Engineer: The target is a DUF4177 domain-containing protein from Brevibacillus, possibly just one domain of it, and the design is a 67-residue minibinder.

Target: MEKAIVFYKTRGKDQDEINQRQQTINEFISKKGWQLSKVVHDLEEFNGELLSGDYQYSVLYNTTDIRDFMERTHVYIINIRQGMKIYSAFLNMDITPAHLRKKFGVKLSTNNEDQRKN

Starting binder: NFTELKEEFFINEIADLLEKAKKPTEKLIDYIEEEYEYFKSEFGEFSEETKKIYEEQLKKAKEKLNQ

The predicted pose of the binder on its target:
């Protein structure tokens, strides 16, 4: 079973907002048939987990939890270099930036495409 | 002052999302409009070239939503 790591921020949100985010994410991951391996609420911890190489998928509630341009770009690049895909549970879609994959996916292209067929 | 890099990032992200969505949803269109206003509020007005690209992409997406 392929593993997903989850990130969304809780600071400044009431319990109903947090519960809705978690429920939305749980439903999304359940439909995909992935294992919800870890939920992280701190961006630095999230980046550290991405670098471990233990996961196939990142699941955000939505990109609005990473509004800083440089932070969002950094998360995207880490995912791409780790051979991971990024999803938005809110949008219910793969949000992995294809244009960044072309720029930063050189190591991914040397990996056999059988390892990450779209 | 909005740099060319930040505008390019936004336009490419929107293009990637719309390309992946065979038929865009209302949630996706609302998100795209929200991101445009957020980038504008944080980094200043987009160039006329970027505005034109954004408006054209958004118009096409709204047409697909209504099909």

What is the site like?

Analyst: It combines exposed hydrophobic side chains, including F69, L91, M93 and I95, with charged ones such as R67, R72 and D94. The binder meets it with helices 1 and 2. All structures and binding effects here come from computation, not measurement.

Engineer: What does L17W do in the binder's helix 1?

Analyst: It is expected to make a weaker binder. Tryptophan rests against the target's M93 and I95, just as leucine does. Binder K20 gains a hydrogen bond to the backbone of target D94, but binder D16 loses one to that of target H99. The bulky ring may be shifting the helix.

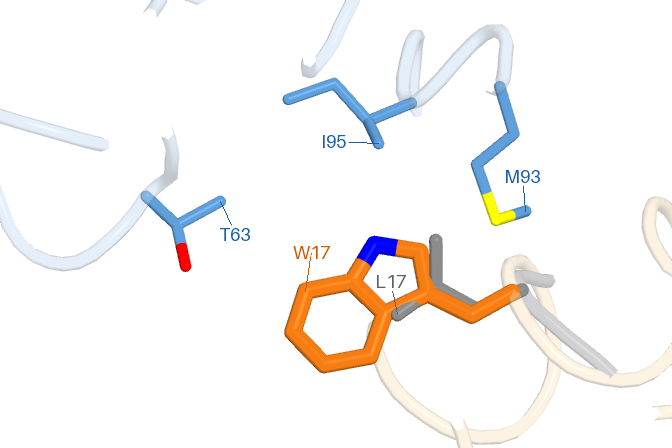
L17W near target M93 and I95, with the old side chain gray, the new one orange and target residues blue. Each close-up shows one of several predicted models, with close polar atoms joined by dashes; only those that persist from model to model count as bonds in the text.

Engineer: And A21K with K27E?

Analyst: Expect a much weaker binder, with no reliable placement on the target. In the reference, our best design so far, A21 grazes target M93 and K27 lies against target F90. Lysine may crowd the methionine, or glutamate may suit the aromatic ring poorly.

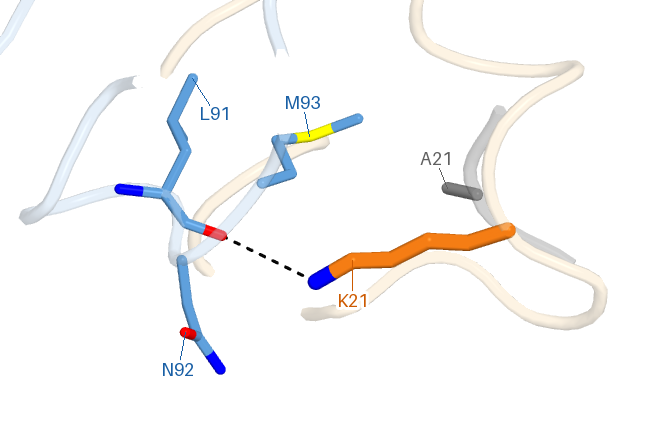
A21K beside target L91, N92 and M93.

Engineer: What about K20N, in helix 1?

Analyst: That variant is expected to be a much stronger binder and becomes the reference. Lysine forms a salt bridge with target D94 and a hydrogen bond to the backbone of T96. Asparagine gives up the bridge but bonds to the backbone of both. A short amide that can donate and accept hydrogen bonds seems to fit this loop better than a long, flexible cation.

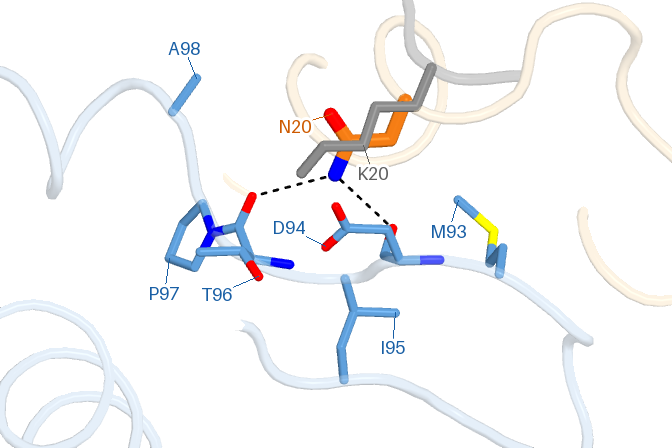
K20N along the target stretch from M93 to A98.

Engineer: How do K27R and Y31T fare in helix 2?

Analyst: Together they give an expected stronger binder, and both are carried forward. Arginine stays against target F90 and adds a hydrogen bond to its backbone. Threonine keeps tyrosine's contact with target L91 but bonds to N62 instead of T63 and R72. Helix 1 gains packing against target F69, Y76 and K103, while binder L17 leaves M93 and binder E35 loses its salt bridge to R67. The smaller threonine may let the helices resettle, though neither mutation is isolated.

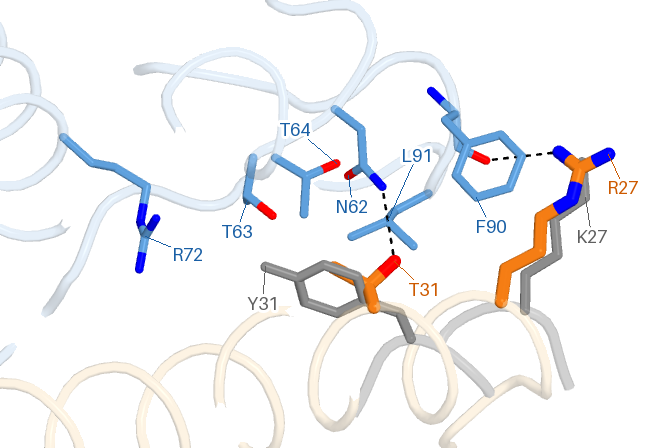
Y31T and K27R with target N62, T63, R72, F90 and L91.

Engineer: What happens with F9Y, E35Q and Y38D?

Analyst: A stronger binder is expected, so all three join the reference. Y9 in helix 1 keeps target F69 and trades K103 for H99. In helix 2, Q35 retains its hydrogen bond to target T63 and its packing on R72, without the salt bridge. D38 pairs its charge with target R67, which tyrosine only leans on. Binder F43 also reaches F69. The new charge pair plausibly helps, but the credit belongs to the set.

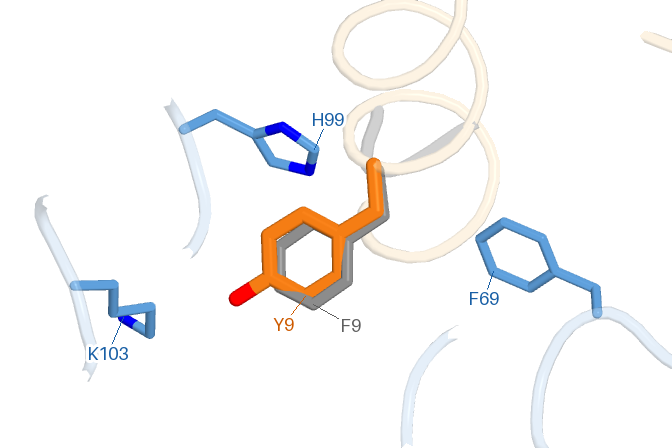
F9Y among target F69, H99 and K103.

Engineer: What comes of E4D, K22G and F43Y?

Analyst: The expectation is a comparable binder, so the reference stays. Binder positions 4 and 22 have no lasting target contact either way. Y43, in helix 2, swaps packing on target F69 for a hydrogen bond to D68, and binder E42 loses its contacts with both. These changes may cancel.

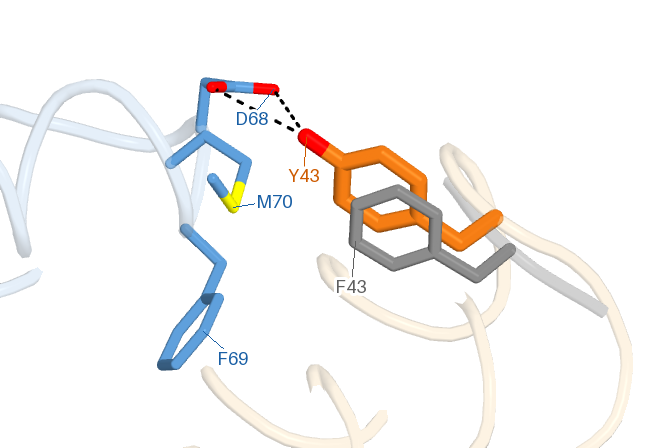
F43Y near target D68, F69 and M70.

Engineer: And N12L, in helix 1?

Analyst: It is expected to be neither a stronger nor a weaker binder, and is not kept. Leucine touches target H99 as asparagine does, so added hydrophobicity seems to buy little. Binder E42 also picks up a hydrogen bond to the backbone of target D68.

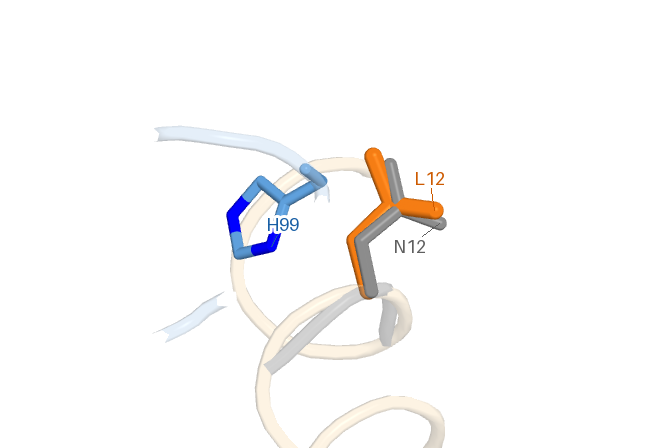
N12L beside target H99.

Engineer: Suppose N12L comes with Q57L?

Analyst: Then a much weaker binder is expected, and the prediction cannot settle on an arrangement. Since N12L alone is tolerated, suspicion falls on Q57L or the combination. Binder Q57 sits in helix 3 with no persistent target contact, so the interface does not explain this.

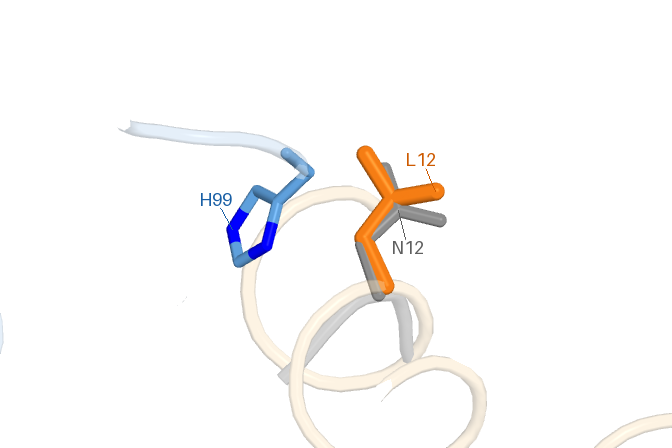
N12L and target H99, with the variant overlaid on the reference pose.

Engineer: What does E42K do in helix 2?

Analyst: Predicted binding holds level, leaving the reference in place. Lysine turns a like-charge encounter with target D68 into a salt bridge, and binder Y9 gains target L100. However, glutamate's hydrogen bond to the backbone of target F69 goes, as does binder F43's packing there, perhaps offsetting the benefit.

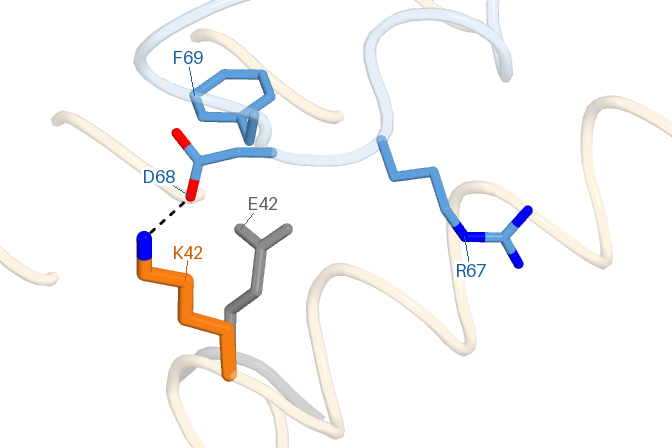
E42K near target R67, D68 and F69.

Engineer: How about Y9M with R27K?

Analyst: This is expected to be an equivalent binder, and neither mutation is adopted. Methionine keeps target F69 but not H99. Lysine keeps target F90 but not the backbone hydrogen bond. The retained packing apparently matters more than those extras.

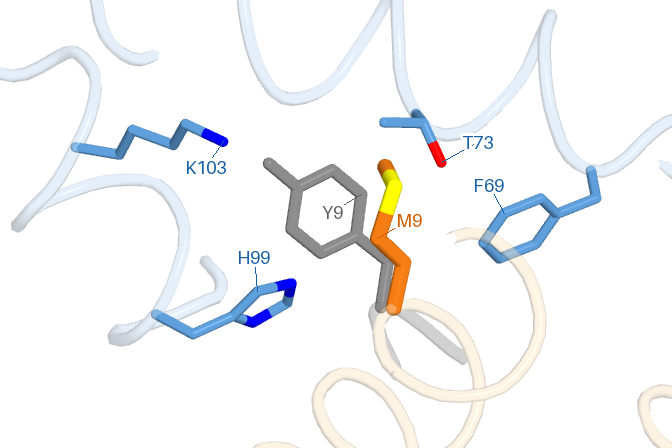
Y9M with target F69, T73, H99 and K103.

Engineer: And K59R, in helix 3?

Analyst: No real change in binding is expected, so it is set aside. Neither side chain engages the target steadily, and the positive charge is conserved. Binder Y9 gains target L100, to no evident effect.

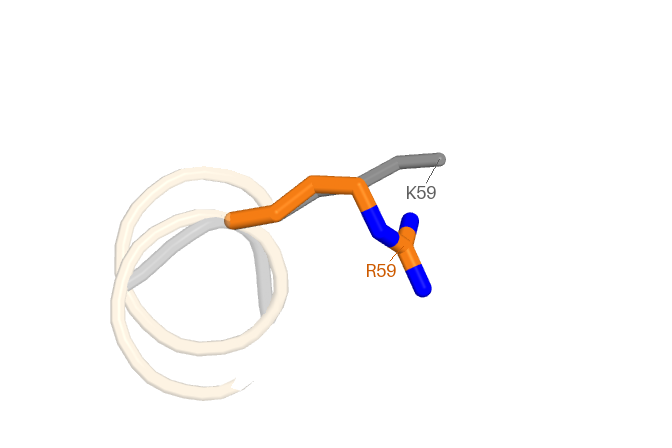
K59R, with no target residue close enough to draw.

Engineer: What if N12L is paired with S41E?

Analyst: The variant should bind about as well as the reference, by prediction, and does not replace it. L12 again touches target H99. In helix 2, glutamate bridges to target R67 where serine has no stable contact. Binder D38 already pairs with that arginine in the reference, so another acid may be redundant.

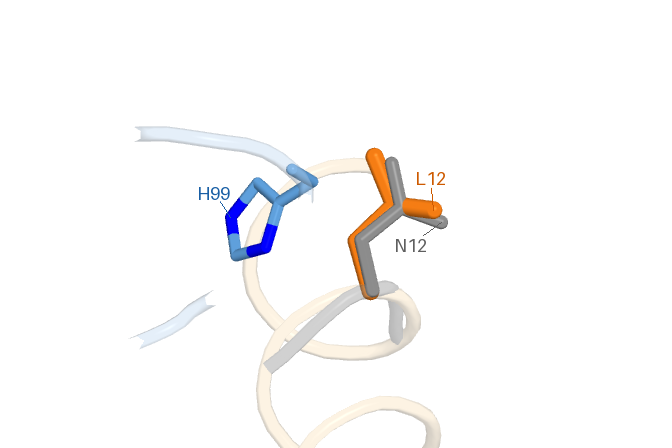
N12L next to target H99.

Engineer: What do Q35R and D38H do?

Analyst: They yield what is expected to be a much weaker binder, without a dependable docked position. In the reference, Q35 contacts target T63 and R72, and D38 pairs with R67. Adding a positive charge and removing a negative one beside two arginines probably works against the site, though the effects cannot be separated.

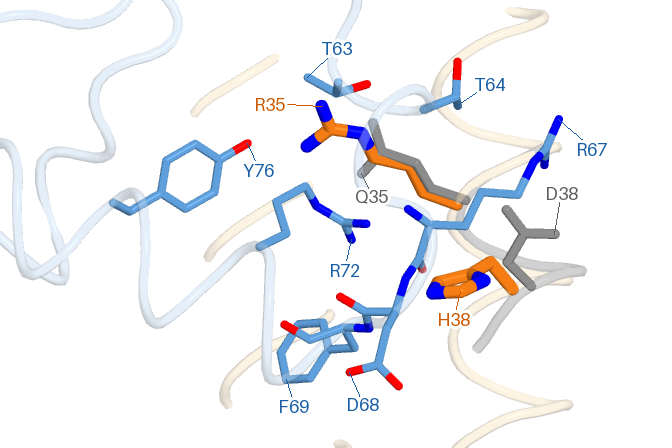
Q35R and D38H near target T63, R67 and R72, overlaid on the reference pose.

Engineer: And S41E, F43Y and L58I together?

Analyst: Expected binding is much the same, and the reference stands. E41 bridges to target R67, while Y43 leaves F69 for a hydrogen bond to D68 and packing on M70. Position 58, in helix 3, stays out of the interface. Binder K6 and Y9 gain target F69 and L100 respectively, and E42 loses its bond to F69's backbone. Added contacts need not improve the prediction.

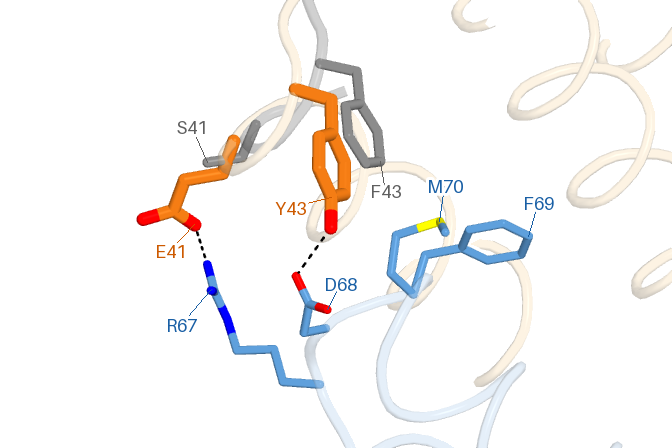
F43Y and S41E with target R67, D68, F69 and M70.

Engineer: What about A15E, in helix 1?

Analyst: A similar binder is expected, and alanine stays. Neither residue holds a contact with the target, so the new charge probably faces solvent.

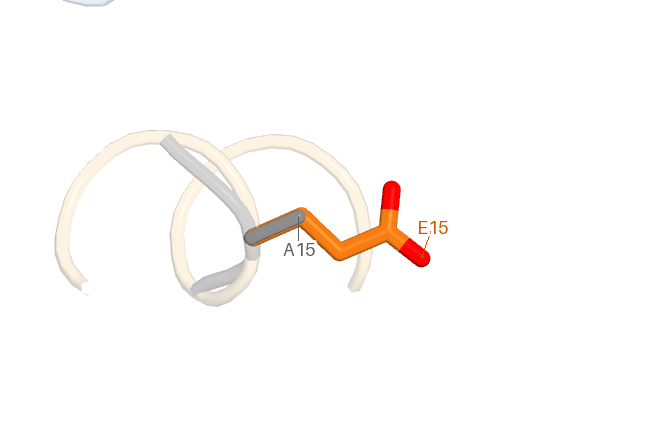
A15E, with no target residue within drawing range.

Engineer: How do N12L, N20Q and F43Y fare?

Analyst: That combination is expected to be a much weaker binder, and its position on the target is unresolved. N12L and F43Y are tolerated in other variants, which suggests N20Q without proving it. Glutamine's extra methylene could misplace the amide that bonds to the backbone of target D94 and T96.

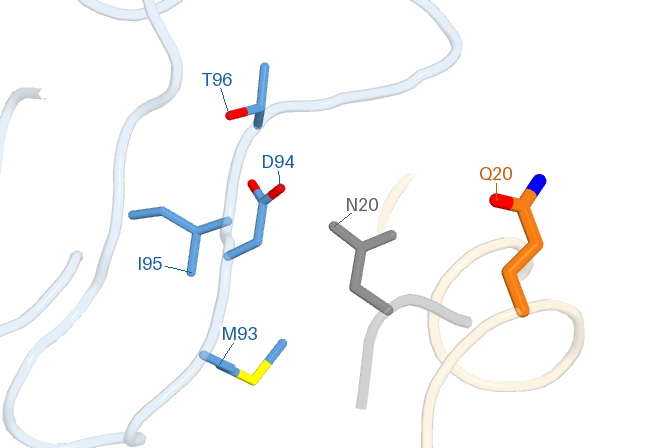
N20Q near target M93 to T96, overlaid on the reference pose.

Engineer: Which design is best overall?

Analyst: The one carrying F9Y, K20N, K27R, Y31T, E35Q and Y38D, expected to be a much stronger binder than the start.

Final binder: NFTELKEEYFINEIADLLENAKKPTERLIDTIEEQYEDFKSEFGEFSEETKKIYEEQLKKAKEKLNQ

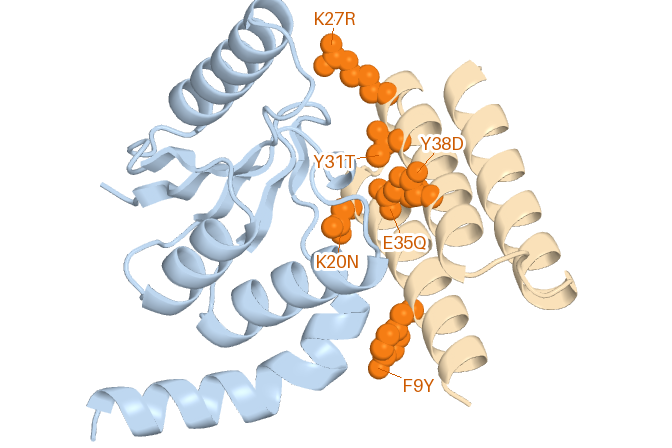
The final complex, with the target pale blue, the binder pale orange and side chains differing from the start as orange spheres.

Engineer: So what does this target want?

Analyst: The predictions most clearly favor asparagine at binder position 20, against the backbone of target D94 and T96. Nearby, the modelled interface uses D16 to bond with target A98 and H99, and E13 with R72 and Y76. Binder L17, A21 and L28 cover the target's hydrophobic L91, M93 and I95, while Y9, F10, F39 and F43 surround F69.

In helix 2, the predictions favor arginine or lysine at 27 against target F90, a small polar threonine at 31, a neutral amide at 35 and an acid at 38 facing target R67, although these preferences come from grouped mutations. They argue against tryptophan at 17 and, less certainly, glutamine at 20, leucine at 57, A21K with K27E, and a more positive surface opposite the target's R67 and R72.